# Reading an antibody interface on a PadR regulator

A loop glutamine, hydrogen-bonded by separate loops of an antibody heavy chain, marks this site on a PadR family transcriptional regulator from Holdemania. The binder is an Fv with a heavy chain (HC) and a light chain (LC), each numbered sequentially. The structures are models, so every effect on binding is a prediction rather than a measurement.

Target sequence: MNYDKGLIAGSSALLVLSLLKEQERYGYELIKTLKDRSNDAFDFKEGTLYPILHKMENEGWIRSENKTVNGRTRRYYAITARGVKQLEVQQEQWSHFSSAVNQVLSFQGSGS

Starting Fv: VH: QVQLQESGPGLVKPSQTLSLTCSFSGFSLSTSGVIVGWIRQPSGKGLEWLAYIDSEDDKEYNPSLKSRLTISKDTSKNQVSLKITSVTAADTAVYFCARRINSFFAYWGQGTLVTVSS VL: DIQMTQSTSSLSASVGDRVTITCRASQRIKDYFAWYQQKPGKAVKLLIYYAAFLASGVPSRFSGSGSGTDYTLTISSLQQEDFATYFCQQALSLPYTFGQGTKLEIK

A model of the two together, with the target as the first chain:
Amino acid sequence: MNYDKGLIAGSSALLVLSLLKEQERYGYELIKTLKDRSNDAFDFKEGTLYPILHKMENEGWIRSENKTVNGRTRRYYAITARGVKQLEVQQEQWSHFSSAVNQVLSFQGSGS
Amino acid sequence: QVQLQESGPGLVKPSQTLSLTCSFSGFSLSTSGVIVGWIRQPSGKGLEWLAYIDSEDDKEYNPSLKSRLTISKDTSKNQVSLKITSVTAADTAVYFCARRINSFFAYWGQGTLVTVSS
Amino acid sequence: DIQMTQSTSSLSASVGDRVTITCRASQRIKDYFAWYQQKPGKAVKLLIYYAAFLASGVPSRFSGSGSGTDYTLTISSLQQEDFATYFCQQALSLPYTFGQGTKLEIK
């Protein structure tokens, strides 16, 4: 299933921070894990994900370093203290947003 | 459920090599970026970090012990091992393995006592 | 190496007390700081990471504060299961280093 770009963009930082809170990860692993855990719903391409990671690093939410593994250099990402705080903010925002959307969609006419 | 367990010889004679194994469940070395480390605690003393290894074979050692330490992994057995050469009484300690997540040791084994004595 | 100093090696308290344990780093560590709980015969437990965040499953009576070089663990109302040894750790630079521990005992 392909989601609207606005829905994906609005949730991408939340998803990345959540995965990095679980553990540090290489960028390619973020792409794979998002796809696998969502049953292919979040199929990010490198050209889409890496600009998002760059923005998040500029905000200080994540940090990265290059690591050489078996002669290959790969970019490795970790969540920061600021990123942990931002994850909490974004989780709360998502909870409130999704609840509000569902209230509108499921309104049964007894009034709010 | 994340669990780690250390296995060691209990008693080792001076000048011998101490070998330790960490077996764990609830996470796998086949997952990229998994990090397991070793920490020790001499009786009545503080904790001393020894080494860590990740699933890509990236390794770091405490510089004060580096010449005597070797950390390794066996991905198929889901195990991490530590060797300490030329042991002395100063190496008598409880040895812990622990999973490192974002620079902090989030999950620990219960520890295994190793005594170096002639 | 960054030295971590816990100035109090042993502390006596009663159930219900508010307890504070302190740790000082020999240089600024930018919140790369954790608190651990150690009980005899049990695995060490991560309590606080990044100076102030509770690890999963840790009761809300535990809190961490501080910045720069000075860090504090607070237990707001001490419970029977909280009698243990508490260690701080810096994670800014290798080698990772720990405080010597503060043993919290029943008064």

Initially, the HC meets the target loop carrying Gln23, Glu24 and Tyr26 and reaches Lys67 on a strand. The LC lies against the target helix bearing Ala81, Val84 and Lys85. Each variant is built from and compared with the current lead, at first the starting Fv. Binder residues are marked HC or LC; unmarked residues are the target's.

## CDR-H3 and its surroundings

What does HC S103E do in CDR-H3?

Result: Predicted binding is about the same, and the starting Fv remains the current lead. The serine only grazes target Glu24 and Arg63, whereas glutamate forms a salt bridge with Arg63. HC Ile35 also settles against Glu24, but HC Ser32 loses its hydrogen bond to Glu29, so gains and losses may cancel.

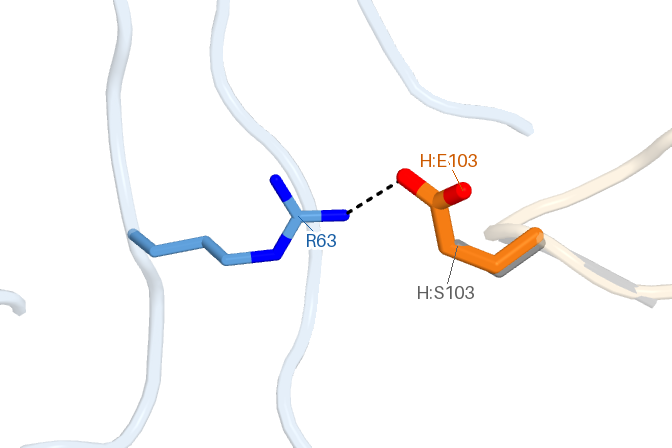
HC S103E beside target Arg63, with the old side chain gray, the new one orange and the target blue. Dashes in these pictures mark polar contacts in a single prediction; the description keeps to bonds found in a majority of the models.

How do HC E56D, HC S103Y and LC A52E fare together?

Result: The variant comes out ahead in the prediction and becomes the current lead. In CDR-H2, the shorter HC Asp56 only brushes target Tyr26 and Val69, where glutamate rested against Tyr26. HC Tyr103 hydrogen-bonds to Arg63 and covers Ala78. In CDR-L2, LC Glu52 forms a salt bridge with Lys85, where alanine had no lasting contact. The added reach plausibly helps, but no single replacement can take the credit.

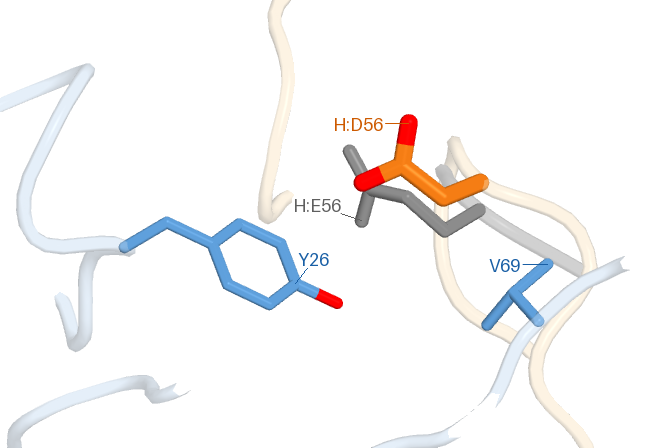
HC E56D with target Tyr26 and Val69.

What follows from pairing HC I101D with HC N102I in CDR-H3?

Result: By the model, this variant is far less likely to bind, and it is dropped. In the current lead, HC Ile101 rests against target Gln23, while HC Asn102 hydrogen-bonds to the backbone of Leu20 and Lys21 and, through its own backbone, to Glu24. The variant cannot be placed reliably, so its contacts are unknown. Losing the asparagine amide, adding a charge near Glu22 and Glu24, or both could be responsible.

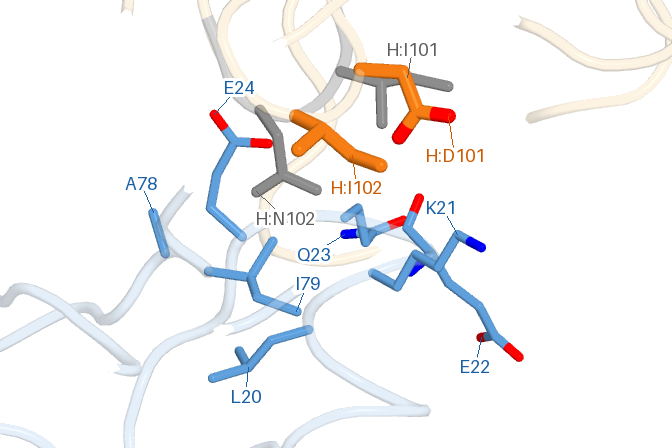
HC I101D and HC N102I laid onto the earlier pose, with target Leu20 through Glu24, Ala78 and Ile79.

## The CDR1 loops and CDR-H3

What is the effect of HC S32G in CDR-H1 with LC K30D in CDR-L1?

Result: The pair is predicted to boost binding, and both replacements are carried forward. HC Gly32 keeps the backbone hydrogen bond to target Gln23 and exchanges serine's packing against Glu29 for a backbone hydrogen bond. HC Asp56 now leans on Tyr26. LC position 30 has no steady contact before or after. Glycine's flexibility may help, though a longer-range effect of the charge reversal cannot be excluded.

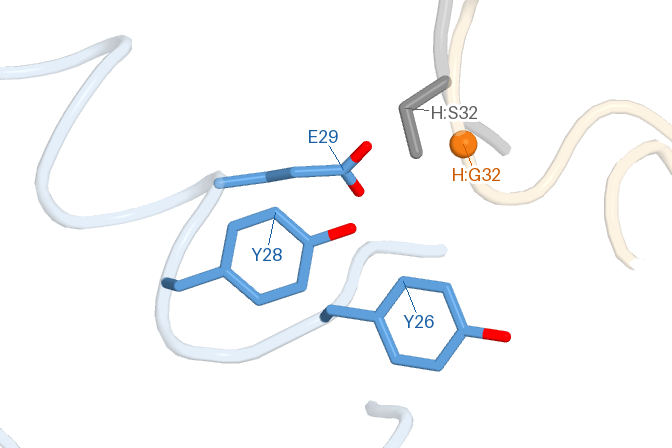
HC S32G with target Tyr26, Tyr28 and Glu29.

How does HC I101T compare with the current lead?

Result: It is computed to be unfavorable and is not kept. Threonine lies against target Gln23 as isoleucine does, but the HC Gly32 backbone loses its hydrogen bond to that glutamine. New contacts from HC Asn102 to the Ile79 backbone and LC Tyr32 to Arg63 apparently do not compensate. The larger nonpolar side chain may seat the loops better.

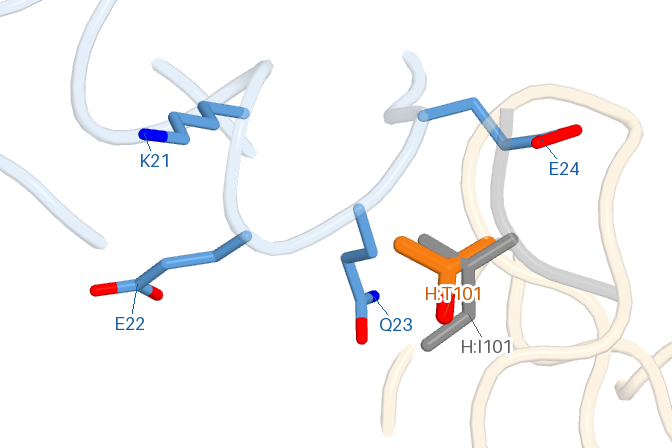
HC I101T with target Lys21, Glu22, Gln23 and Glu24.

What happens with HC R100K, one position earlier in CDR-H3?

Result: This replacement is predicted to diminish binding, so arginine stays. Arginine forms a salt bridge with target Glu24, which lysine hardly reaches. Both are positive, suggesting that the length and broad hydrogen-bonding tip of arginine matter here.

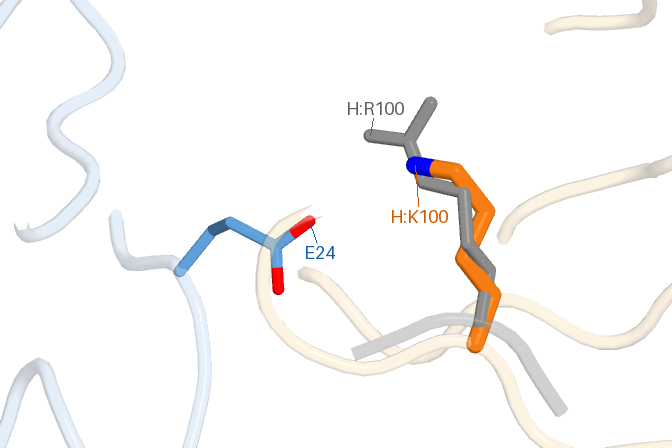
HC R100K with target Glu24.

Where does HC I101K leave the design?

Result: It comes out far behind in the prediction and is discarded. Isoleucine's contact with target Gln23 gives way to a glancing one between lysine and Glu22. HC Gly32 and HC Asp56 lose hydrogen bonds to Glu29 and Tyr26, respectively, and HC Asp54 loses its salt bridge with Lys67. New packing appears at Val69, Arg63 and Ile79, suggesting that the Fv shifts into a poorer fit.

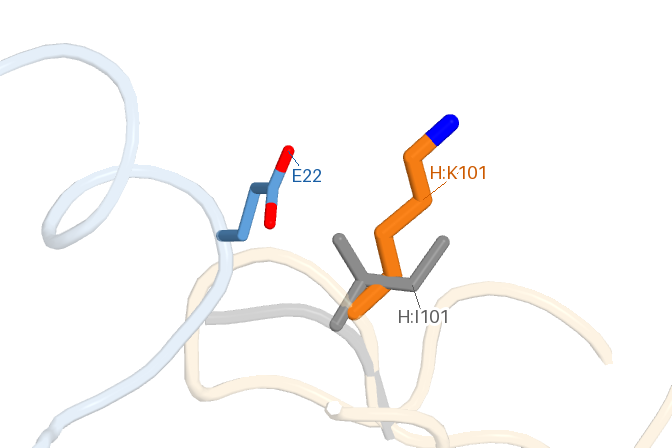
HC I101K near target Glu22, with the old binder laid onto the new pose.

## CDR-H1, CDR-H2 and the LC framework

What comes of combining HC G32R and HC D56L?

Result: The prediction is essentially level, and the current lead stands. HC Arg32 keeps glycine's backbone bonds, hydrogen-bonds to target Tyr28 and lies along Tyr28 and Glu29, but approaches the similarly charged Arg74. HC Leu56 touches Tyr26 and Arg74 instead of Tyr26 and Val69, and the hydrogen bond to Tyr26 passes to HC Asp54. Repulsion may offset the added contact.

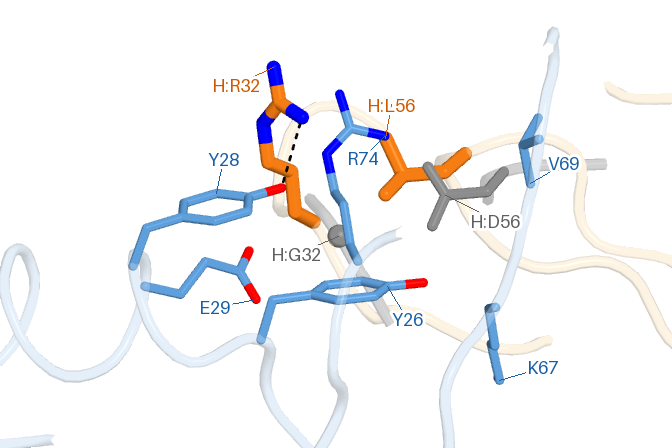
HC G32R and HC D56L with target Tyr26, Tyr28, Glu29, Lys67, Val69 and Arg74.

How does the framework replacement LC Y49F fare?

Result: Computed binding hardly changes, and tyrosine is retained. Tyrosine skims target Lys21 and Val84, while phenylalanine sits more firmly against Val84. Neither the hydroxyl nor the closer fit seems decisive.

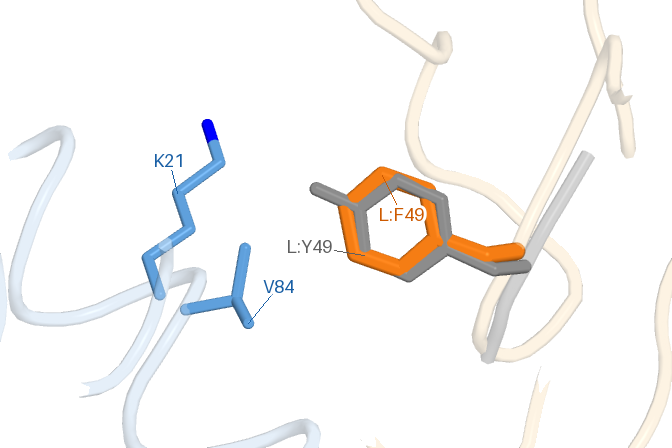
LC Y49F with target Lys21 and Val84.

What does HC D58Y do in CDR-H2?

Result: The replacement is computed to be favorable and joins the current lead. Aspartate's salt bridge with target Lys67 gives way to a ring lying against Lys67 and Val69, probably suiting the valine and the lysine's hydrocarbon stem. HC Asp56 also trades its Tyr26 hydrogen bond and Val69 contact for a salt bridge with Arg74. These gains apparently outweigh the losses and the new proximity of HC Arg100 to positive Lys67.

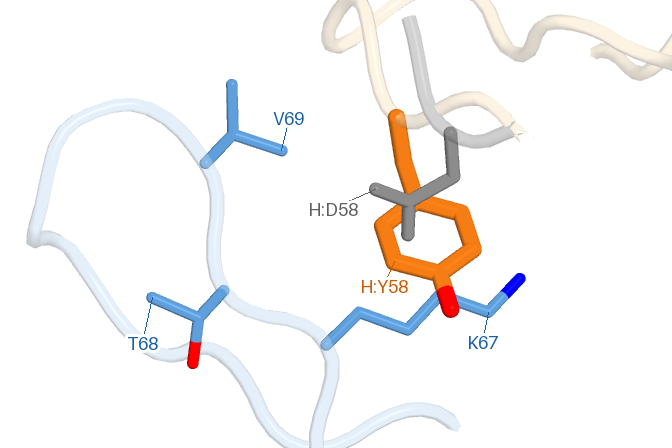
HC D58Y with target Lys67, Thr68 and Val69.

## Across the target's loop, strands and helix

What happens when HC G33N, HC Y103K and LC Y50I are combined?

Result: Together they are predicted to diminish binding sharply, and none is kept. HC Asn33 retains glycine's backbone bond to target Gln23 and adds contacts with Glu29, Tyr26 and Tyr76. HC Lys103 gives up Ala78 and bonds to Glu24 through its backbone. LC Ile50 keeps Ala81 but loses Thr80 and the hydrogen bond to the Ile79 backbone. Elsewhere, LC Asp31 gains a bond to the Ala81 backbone, while HC Gly32 loses Gln23 and HC Asn102 loses Ile79. Removing the tyrosines may be costly, but their effects are not isolated.

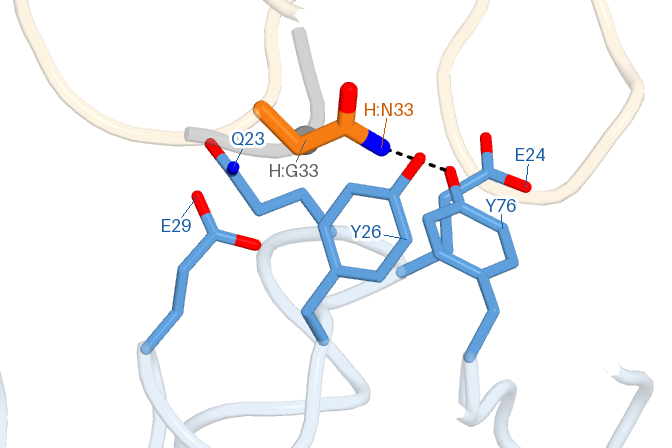
HC G33N with target Gln23, Glu24, Tyr26, Glu29 and Tyr76.

How does a variant with HC Y58W, HC R99S and LC E52H compare?

Result: It is less likely to bind, by the model, and is set aside. HC Trp58 keeps tyrosine's contacts and adds target Thr68, and other HC residues gain packing at Tyr26, Tyr28 and Glu29. However, HC Ser99 lacks arginine's hydrogen bond to Gln23, and LC His52 lacks the salt bridge with Lys85. These polar losses may dominate, leaving tryptophan's own effect unknown.

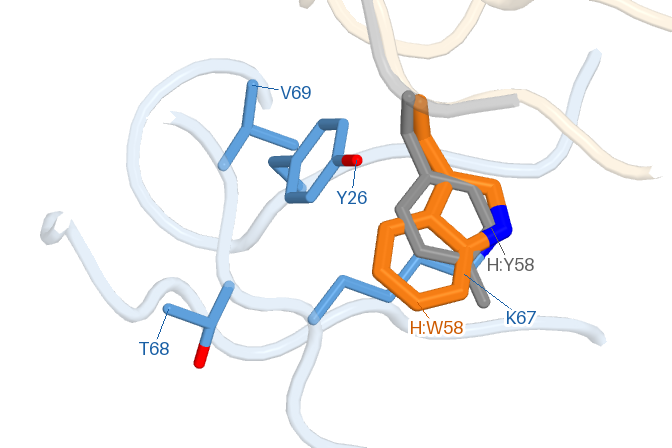
HC Y58W with target Tyr26, Lys67, Thr68 and Val69.

What is the effect of HC D57M in CDR-H2?

Result: The variant roughly ties in the prediction, so aspartate remains. Either side chain merely grazes target Val69, which suggests a peripheral position.

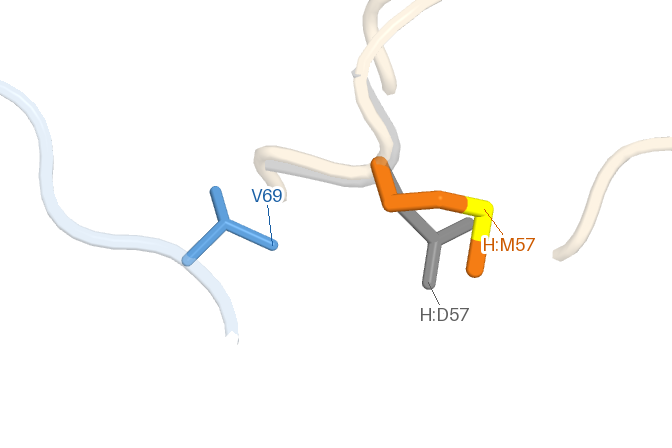
HC D57M with target Val69.

What do HC Y58D, HC I101K and LC Y50D do together?

Result: The combination is computed to be strongly unfavorable and is dropped. Charges replace side chains that lie against target Lys67 and Val69 (HC Tyr58), Gln23 (HC Ile101), and Thr80 and Ala81 (LC Tyr50, which also bonds to the Ile79 backbone). No dependable arrangement emerges, so new contacts cannot explain the outcome. It does agree with the single replacements at HC positions 58 and 101.

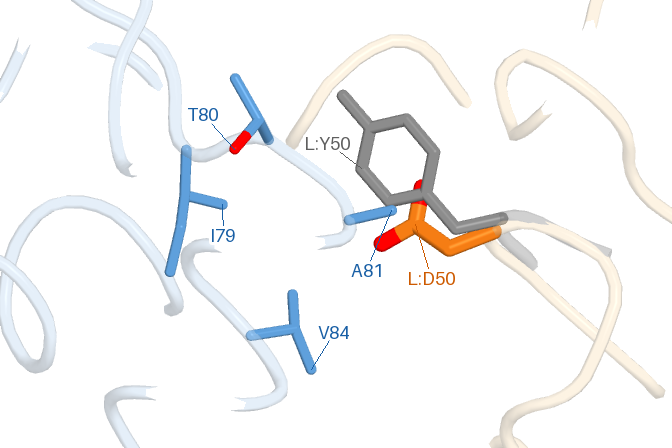
LC Y50D laid onto the earlier pose, with target Ile79, Thr80, Ala81 and Val84.

How do LC Y32Q in CDR-L1 and LC F53W in CDR-L2 fare?

Result: The pair comes out behind in the prediction, leaving the current lead unchanged. LC Gln32 preserves the hydrogen bond to target Arg63 but not the ring's packing, although HC Tyr103 now leans on Arg63. LC Trp53 keeps Val84 and Lys85 while exchanging Ala81 for Glu88. LC Glu52 loses its Lys85 salt bridge, and HC Asn102 loses Ile79. The bulkier ring may disturb the fit, but either replacement could be responsible.

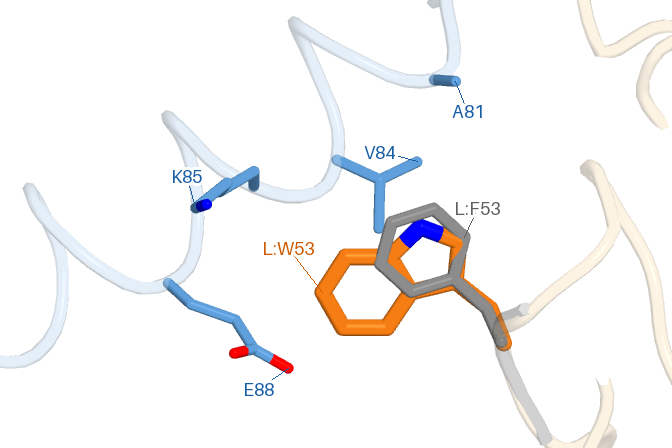
LC F53W with target Ala81, Val84, Lys85 and Glu88.

What follows from HC G32S, HC Y58D and HC Y103R?

Result: This set is predicted to diminish binding and is not adopted. HC Ser32 keeps the backbone bond to target Gln23 and adds contact with Glu29. HC Asp58 regains the Lys67 salt bridge but gives up Val69. HC Arg103 leaves Ala78 and sits near Arg63, where repulsion is plausible. Among other shifts, HC Asp56 exchanges its Arg74 salt bridge for a Tyr26 hydrogen bond. Undoing HC D58Y probably contributes to the decline.

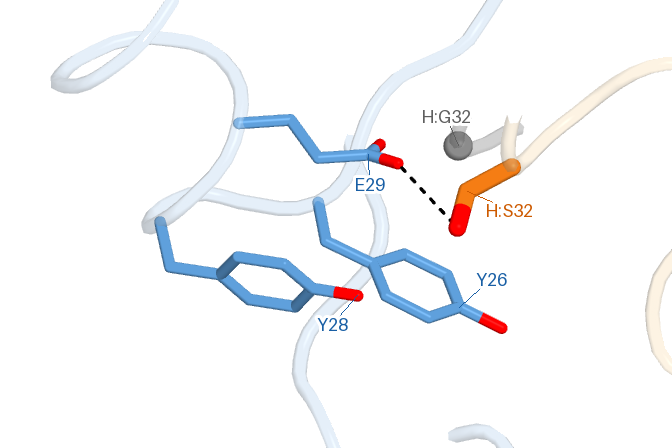
HC G32S with target Tyr26, Tyr28 and Glu29.

## The whole interface

The best design carries HC S32G, E56D, D58Y and S103Y with LC K30D and A52E. It comes out far ahead of the starting Fv in the prediction, with a confidently modeled interface.

Final Fv: VH: QVQLQESGPGLVKPSQTLSLTCSFSGFSLSTGGVIVGWIRQPSGKGLEWLAYIDSDDYKEYNPSLKSRLTISKDTSKNQVSLKITSVTAADTAVYFCARRINYFFAYWGQGTLVTVSS VL: DIQMTQSTSSLSASVGDRVTITCRASQRIDDYFAWYQQKPGKAVKLLIYYAEFLASGVPSRFSGSGSGTDYTLTISSLQQEDFATYFCQQALSLPYTFGQGTKLEIK

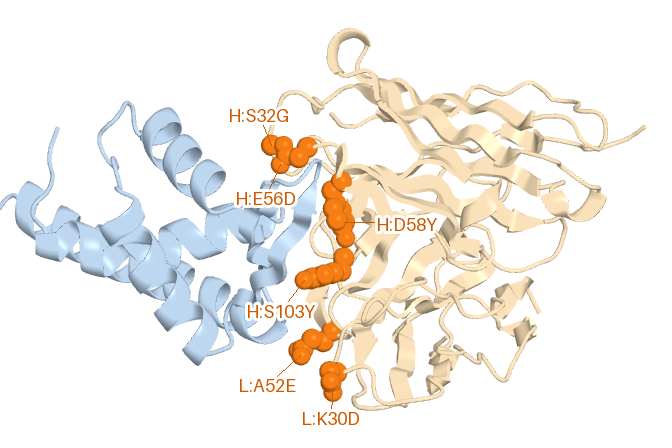
The final complex, with the target pale blue, the binder pale orange and side chains that differ from the start as orange spheres.

The predictions favor a binder that holds the target loop closely: HC Arg100 paired with Glu24, nonpolar HC Ile101 against Gln23, and the HC Asn102 amide on the backbone of Leu20 and Lys21. HC Arg99 and the backbones of HC Gly32 and HC Gly33 also hydrogen-bond to Gln23.

Around that loop, they favor aromatic rings: HC Tyr58 on Lys67 and Val69, HC Tyr103 on Ala78, LC Tyr32 on Arg63, and LC Tyr50 and LC Phe53 along Thr80 to Lys85. Acidic HC Asp56 and LC Glu52 complement Arg74 and Lys85. Single replacements support the preferences at HC positions 58, 100 and 101; the rest are inferred from contacts and combined changes.

The predictions argue against a polar or charged residue at HC position 101, lysine at HC position 100 and, less certainly, a positive charge at HC position 103 or the loss of LC Tyr50. An added salt bridge or extra packing need not improve predicted binding, especially when existing contacts are lost in exchange.